# A nanobody against a Rhodomicrobium head-tail joining protein

A leucine on one of the target's strands stands out at this site, because side chains from both CDR1 and CDR3 of the starting nanobody converge on it. The target is a head-tail joining protein from Rhodomicrobium, or possibly one domain of it. Every structure and binding outcome here comes from computation, not from experiment.

Target sequence: MWKGLLDDMTAAVRDTFGQAVTYTRAATGEVFDIVAPFDPAYASVEAGGSIPVTITRPVLDIRIADIGGHEPEQDDTALIGERLYRVIDAEASSSGMIKAHLRKV

Starting nanobody: QVQLQESGGGLVQAGGSLRLSCAASGSISYILRMGWYRQAPGKLRELVAAINLNDRTNYADSVKGRFTISRDNAKNTVYLQMNSLKAEDTAVYYCNANIIVRGRLEEYWGQGTQVTVSS

The two are predicted to dock like this:
């Protein structure tokens, strides 16, 4: 019962804030048309020395089930609007979700 | 609006070589993937070789070590070098491409070119 509620909440957040993405596996060429939250300027603050540094990068929060049950891998591509992005890294977000860090192609 | 033009098919003796070319033309933003599929009479179409925008290649097991796919980005052209040809390589070879046109990923196919390998 609580697993079903969590799955429902995850889907609702995606549907409310997600964008249409055409995701393509670099290794196989397999294509997935998905809806996923996208932050084109995801900000983080790196503490170091005497001056904090803010680093921004595009991040796509992907439900692993939506891309065939395997995590995002380096050089996979995401087409979002008219812009093509390449996956450069992936980090855990929540159960079944992975943050894909992107770079413009 | 995008067209794929194949060339280089024909008749060749077993053990011989052949080089296929496929040029993409039209309104192209990015070519994500180009490659070759083949279909023999009475068989399902199968992947032969593909190359993506990062130059990663994918080959069918039956052609590994004999076929080499390459591309020329300046000409939007992919090549398939086919060496050590066997009778079982006889098929119609189709160029295939995944191309981004005006913000949409589209799939394109060539008309096909016959490759016939004689004993």
């Amino acid at each position: 019962m609580w697993k079903g509620l969590l799955d429902d909440m995850t889907a609702a957040v995606r549907d409310t804030f997600g964008q249409a993405v055409t995701y393509t596996r670099a290794a196989t060429g397999e294509v997935f048309d998905i809806v996923a939250p996208f932050d084109p300027a995801y900000a983080s603050v790196e503490a170091g020395g005497s001056i904090p540094v803010t680093i921004t990068r595009p991040v796509l929060d992907i439900r692993i089930a939506d891309i065939g049950g395997h995590e995002p891998e380096q050089d996979d591509t995401a087409l979002i609007g008219e812009r093509l992005y390449r996956v450069i890294d992936a980090e855990a977000s929540s159960s079944g979700m992975i943050k894909a860090h992107l770079r413009k192609v | 609006q995008v067209q794929l033009q194949e060339s280089g098919g024909g008749l060749v003796q077993a053990g011989g070589s052949l080089r296929l070319s496929c040029a993409a033309s039209g309104s192209i933003s990015y070519i994500l993937r180009m490659g070759w599929y083949r279909q023999a009479p009475g068989k399902l179409r199968e992947l032969v070789a593909a190359i993506n925008l990062n130059d990663r290649t994918n080959y069918a097991d039956s052609v590994k070590g004999r076929f080499t796919i390459s591309r020329d980005n300046a000409k939007n052209t992919v090549y398939l070098q086919m060496n050590s040809l066997k009778a079982e390589d006889t098929a119609v070879y189709y160029c295939n491409a995944n191309i981004i046109v005006r913000g949409r990923l589209e799939e394109y196919w060539g008309q096909g070119t016959q490759v016939t390998v004689s004993s």

Residues are numbered sequentially along each chain, without an antibody numbering scheme. The binder's Y30, L32 and I100 meet that leucine, the target's L84. Its CDR2 lies against the target's A26 and D75, and CDR3 extends over L79, T22 and V31. Each mutant is built on the running best and compared with it.

## CDR3 across the strands

The first mutant swaps N to K at position 98, where the binder's asparagine only grazes the target's G29. The predicted outcome for binding is essentially no change. K98 reaches the target's V31, while the binder's R33 gains a hydrogen bond to the backbone of target A26 and a contact with T28. These additions bring no clear benefit, and the starting design remains the running best.

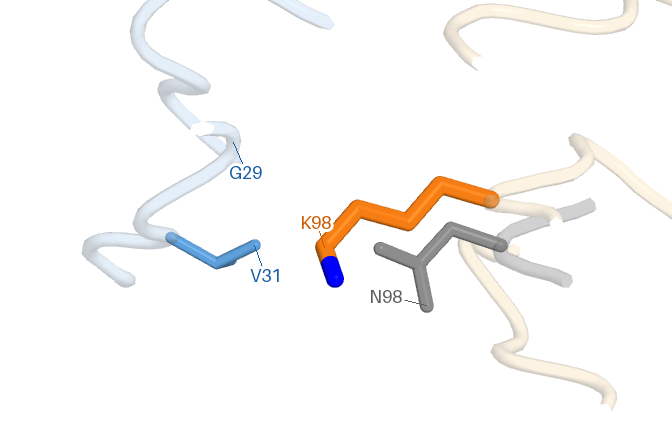
The swap of N to K at position 98 near the target's G29 and V31, with the old side chain in gray, the new one in orange and target residues in blue. Throughout, dashed lines are the polar contacts of just the one model drawn; the text follows the consensus of the predictions, so the two can differ.

Next comes I to V at position 100, where the isoleucine rests against the target's L79 and L84. Calculations indicate that this swap favors complex formation. V100 keeps L79 but lets go of L84, and the binder's N58 gains a hydrogen bond to the backbone of target A27. Valine is also branched and hydrophobic but is one carbon smaller, which may let the binder settle more closely elsewhere. This mutant becomes the running best.

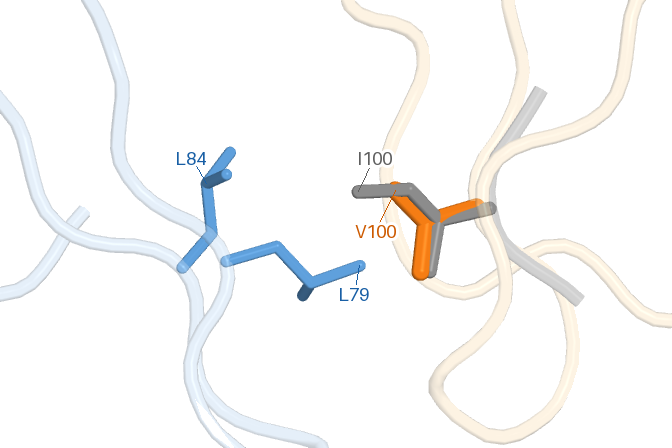
The swap of I to V at position 100, with the target's L79 and L84.

## CDR2 beside the target's D75

In CDR2, a mutant swaps R to N at position 56. The arginine forms a salt bridge with the target's D75 in the starting design and lies against A26 in the running best. The modelled effect is unfavorable for binding. N56 only brushes D75, and the hydrogen bond from the binder's N58 to target A27 disappears. The shorter side chain probably cannot reach far enough to hold this edge in place, so R56 stays.

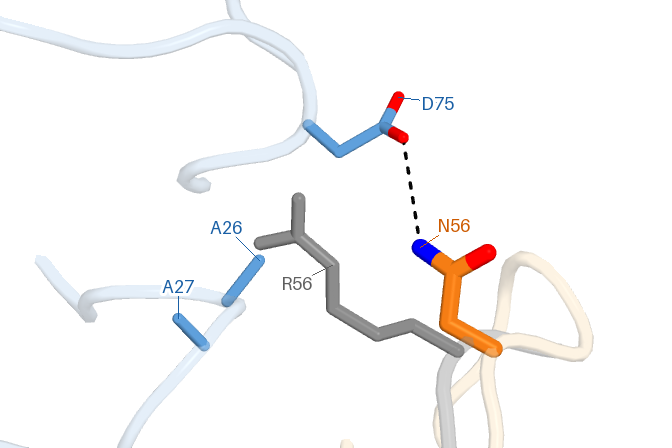
The swap of R to N at position 56, with the target's A26, A27 and D75.

Nearby is N to K at position 54, where the asparagine sits against the target's D75. Predicted affinity falls sharply relative to the running best, and the mutant has no reliable docked arrangement. Lysine might seem a natural partner for aspartate, but the target's R86 is also close and may repel it. The swap is dropped.

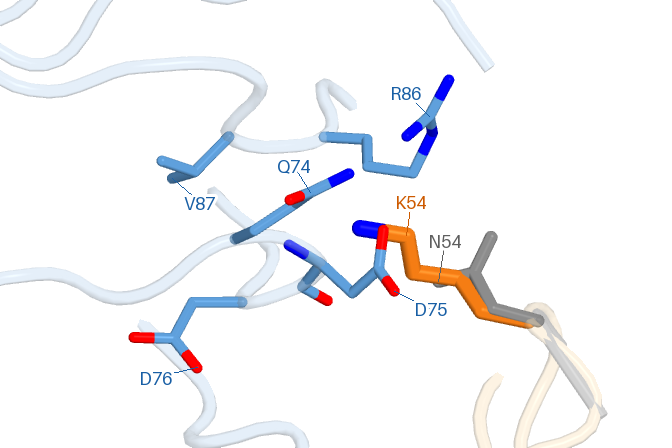
The swap of N to K at position 54, laid onto the earlier design's pose, with the target's Q74, D75, D76, R86 and V87.

## The loops around the target's E82 and L84

In CDR1, the swap is S to E at position 29, a serine with no lasting contact with the target. The predicted outcome is a steep decline in binding, and the complex can no longer be modelled with confidence. Repulsion from the target's nearby E82 is one possible cause, though the contacts offer no explanation. S29 is retained.

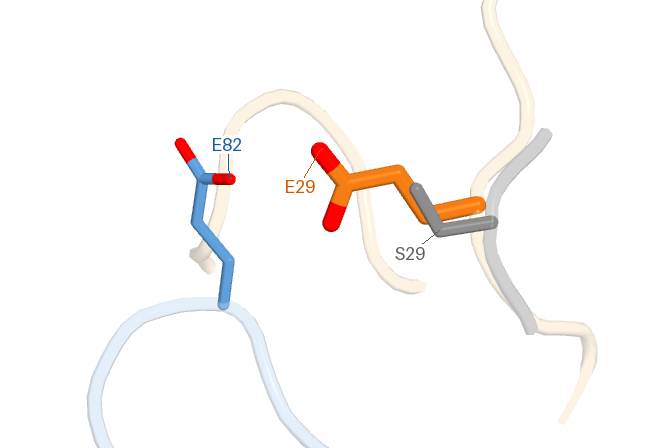
The swap of S to E at position 29, with the target's E82.

The next mutant combines G to Y at position 103 with L to I at position 105. The glycine skims the target's L79, G81 and E82, and the leucine covers its T22 and V31. Calculations indicate that the pair disfavors complex formation. Y103 lies against the target's E82 and hydrogen bonds to it, and the binder's R102 forms a salt bridge with the same glutamate. However, I105 keeps T22 while losing V31, and the binder's R56 leaves target A26. The exposed polar contacts may not repay the lost packing, but neither swap can be blamed alone. Neither is kept.

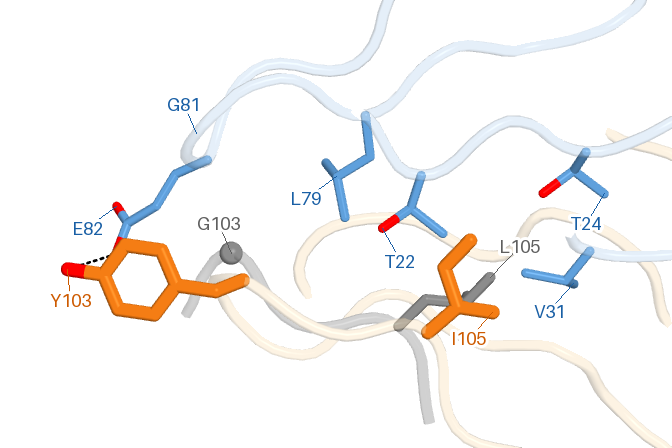
The swaps of G to Y at position 103 and L to I at position 105, with the target's T22, T24, V31, L79, G81 and E82.

Another double mutant swaps R to Y at position 56 and R to F at position 104. The binder's R56 leans on the target's A26, while R104 has only a glancing contact with L79. The computed effect is strongly unfavorable for binding, with no trustworthy placement on the target. Replacing R56 is already unfavorable with asparagine, so that swap may contribute, but the two effects cannot be separated. Both arginines stay.

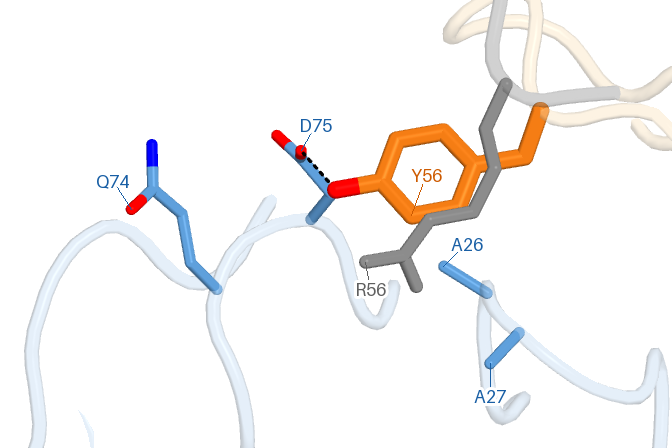
The swap of R to Y at position 56, with the target's A26, A27, Q74 and D75.

Back in CDR1, a mutant swaps Y to M at position 30. The tyrosine lies against the target's L84 and V105 and hydrogen bonds to the L84 backbone. Predicted affinity drops far below that of the running best, and no dependable complex emerges. Methionine is hydrophobic but has neither the flat ring nor the hydroxyl, so this spot probably needs more than nonpolar bulk. Y30 is kept.

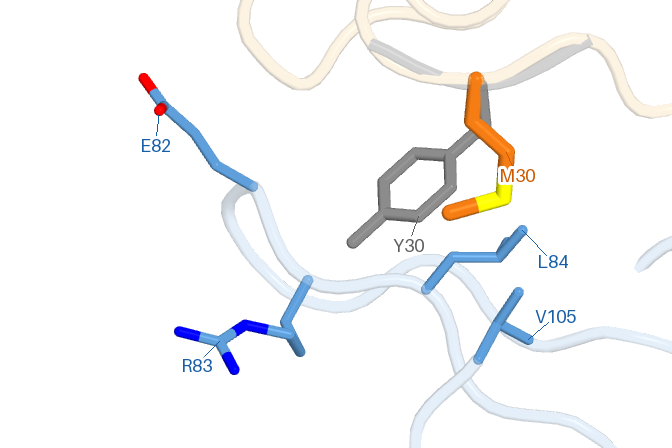
The swap of Y to M at position 30, laid onto the earlier design's pose, with the target's E82, R83, L84 and V105.

## The strand face from the target's T24 to R86

The following mutant swaps N to R at position 54, again replacing the asparagine that touches the target's D75. The predicted outcome is a large decline in binding, with the binder's placement left uncertain. Arginine and lysine fare alike here, which suggests that positive charge is unwelcome near the target's R86 despite the neighboring aspartate. The running best stands.

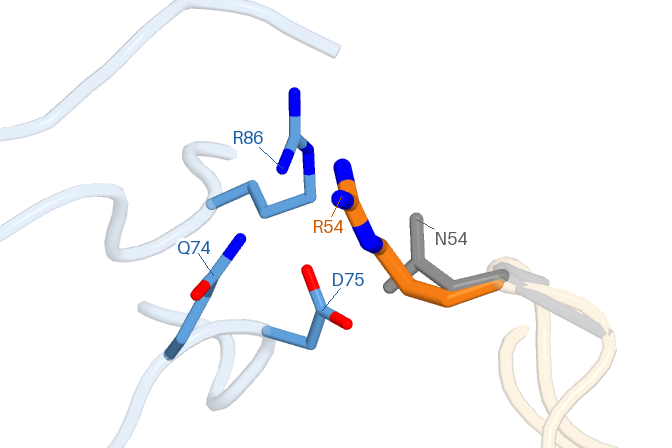
The swap of N to R at position 54, laid onto the earlier design's pose, with the target's Q74, D75 and R86.

One residue away is L to S at position 53, where the leucine lightly touches the target's T77 and L84. Calculations indicate that this strongly disfavors complex formation, and they yield no convincing binding mode. Such faint contacts do not explain so large a loss. The leucine may support the shape of the binder's loops or shield the hydrophobic patch from water, and it stays.

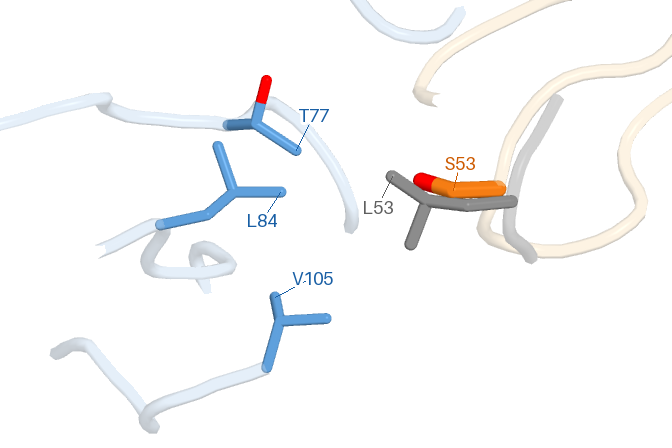
The swap of L to S at position 53, laid onto the earlier design's pose, with the target's T77, L84 and V105.

A CDR1 mutant swaps L to Y at position 32, where the leucine nestles against the target's T24 and L84. The modelled effect is unfavorable for binding. The nanobody docks differently, with Y32 against the target's A20 and V35. The larger, polar-tipped ring probably does not fit the space that leucine fills, and the swap is set aside.

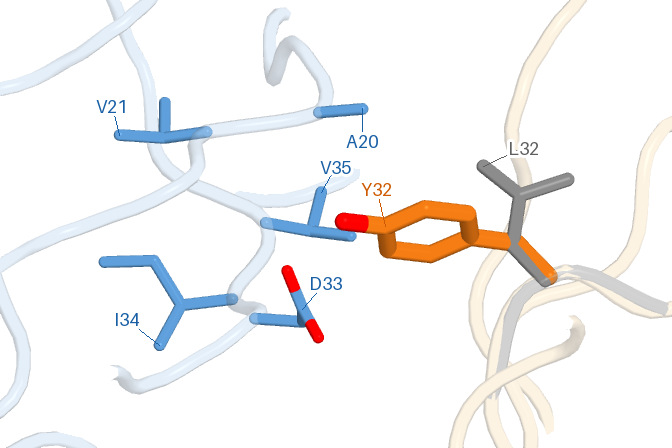
The swap of L to Y at position 32, with the old binder laid onto the new pose and the target's A20, V21, D33, I34 and V35.

## The rim at the target's G81 and the patch around T77

In CDR3, the swap is G to H at position 103, the glycine that passes lightly over the target's L79, G81 and E82. Predicted affinity falls a long way, and the binder finds no well-defined position. A ring may crowd this rim or disturb the loop's shape. Size is unlikely to be the whole story, since the earlier mutant containing Y103 still docks. G103 remains.

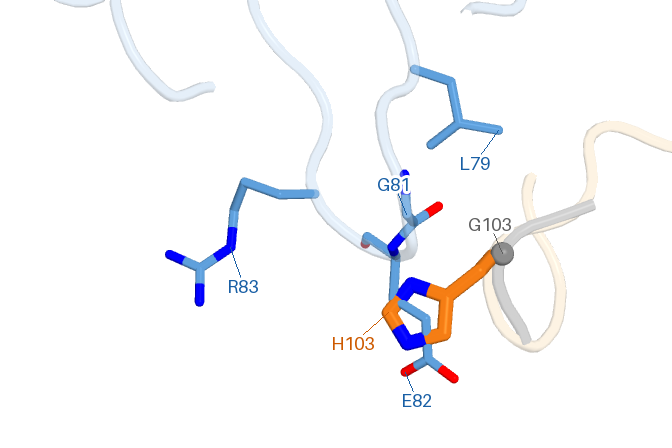
The swap of G to H at position 103, laid onto the earlier design's pose, with the target's L79, G81, E82 and R83.

The next mutant swaps N to F at position 54, where the asparagine's partner is the target's D75. The predicted outcome is an improvement in binding. F54 keeps that contact and spreads across the target's T77, R86 and V105. An uncharged ring can cover the nonpolar parts of threonine and valine and sit favorably beside an arginine. This suggests that the trouble with lysine and arginine here is charge more than size. The mutant becomes the running best, carrying V100 and F54.

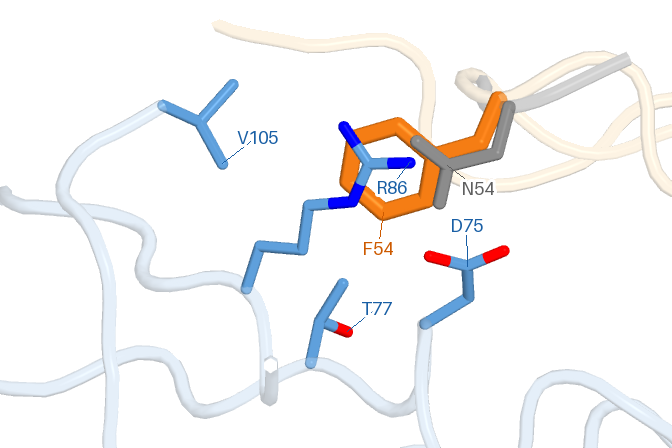
The swap of N to F at position 54, with the target's D75, T77, R86 and V105.

On that background comes G to S at position 103, where the glycine still just reaches the target's L79, G81 and E82. Calculations indicate that the swap is roughly neutral toward complex formation. S103 settles against the target's G81 and E82, and the binder's R102 gains packing and a salt bridge with E82. Meanwhile the binder's F54 loses target V105. A small side chain seems to be tolerated, with gains and losses perhaps cancelling. The running best keeps its glycine.

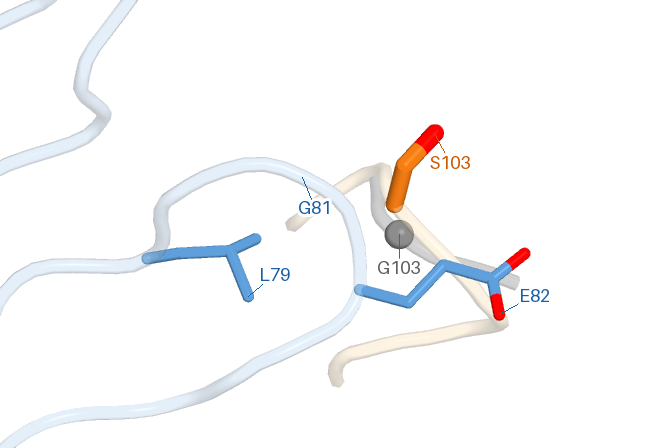
The swap of G to S at position 103, with the target's L79, G81 and E82.

## Where CDR1 and CDR2 meet

A double mutant swaps L to I at position 32 and F to K at position 54. The leucine touches the target's T24 and L84, and the phenylalanine spans its D75, T77, R86 and V105. The computed effect is very unfavorable for binding, and no credible complex is obtained. Lysine is the likelier cause, since it removes the ring and is already strongly disfavored here as a single swap. The result says little about I32, and the mutant is discarded.

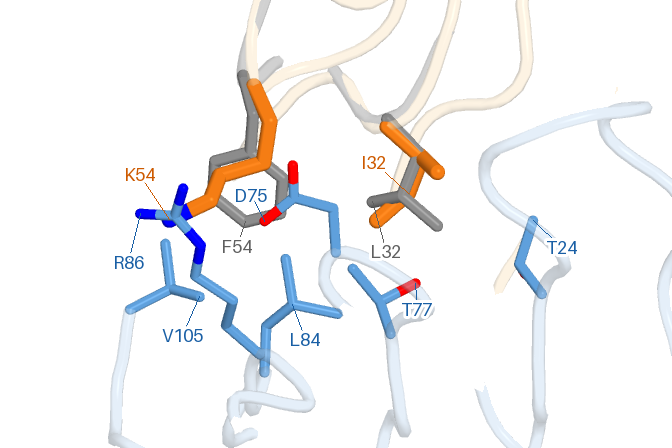
The swaps of L to I at position 32 and F to K at position 54, laid onto the earlier design's pose, with the target's T24, D75, T77, L84, R86 and V105.

Another pairs L to I at position 32 with N to M at position 52. The leucine again starts against the target's T24 and L84, while the asparagine makes only marginal contact with its A26 and D75. Predicted affinity rises relative to the running best. I32 keeps the leucine's partners, and M52 lies along the target's A26 and G29. The binder's R33 gives up target G29, and its F54 gives up T77. Flexible, nonpolar methionine may suit the surface left open by alanine and glycine, though neither swap is tested alone. Both are carried forward.

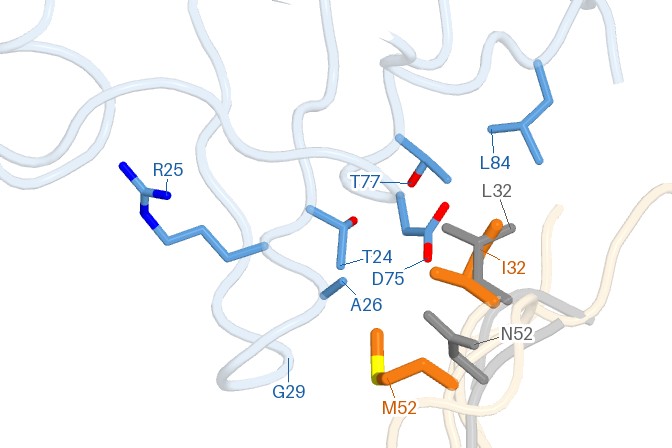
The swaps of L to I at position 32 and N to M at position 52, with the target's T24, R25, A26, G29, D75, T77 and L84.

## The whole interface

That last mutant is the overall best, differing from the start by I32, M52, F54 and V100. It is predicted to bind far better than the starting nanobody, and its interface is modelled with confidence.

Final nanobody: QVQLQESGGGLVQAGGSLRLSCAASGSISYIIRMGWYRQAPGKLRELVAAIMLFDRTNYADSVKGRFTISRDNAKNTVYLQMNSLKAEDTAVYYCNANIVVRGRLEEYWGQGTQVTVSS

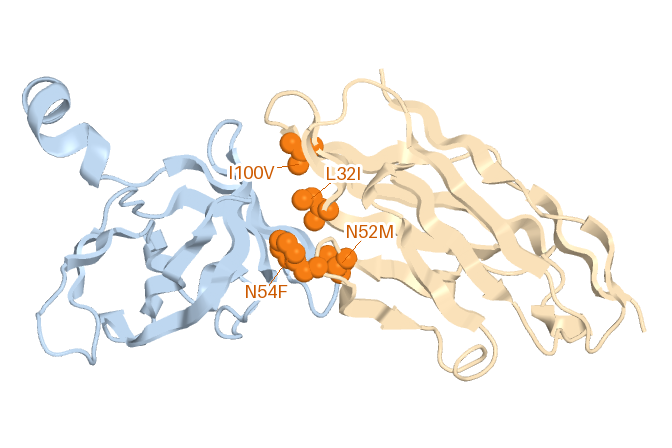
The whole final complex, with the target in pale blue, the binder in pale orange and the side chains that differ from the start as orange spheres.

The predictions favor a binder that covers the target's strands with well-fitted, mostly nonpolar side chains. Tyrosine at binder position 30 covers the target's L84 and V105, and a branched aliphatic residue at 32 fits against T24 and L84. Phenylalanine at 54 suits the patch formed by the target's D75, R86 and V105, with leucine retained beside it at 53. In CDR3, valine at 100 meets the target's L79, and leucine at 105 spans its T22 and V31.

Along the neighboring edge, the favored design lays M52 over the target's A26 and G29, although that swap is supported only together with I32. The binder's R56 rests on target A26 and hydrogen bonds to the Q74 backbone, while its N58 bonds to the A27 backbone.

The predictions argue against positive charge at binder position 54, glutamate at 29, methionine at 30, tyrosine at 32, serine at 53 and asparagine at 56. Position 103 is best kept small, as glycine or serine. A new salt bridge to the target's E82 brings no net predicted gain in either mutant that forms one, so the packing across the strands deserves priority.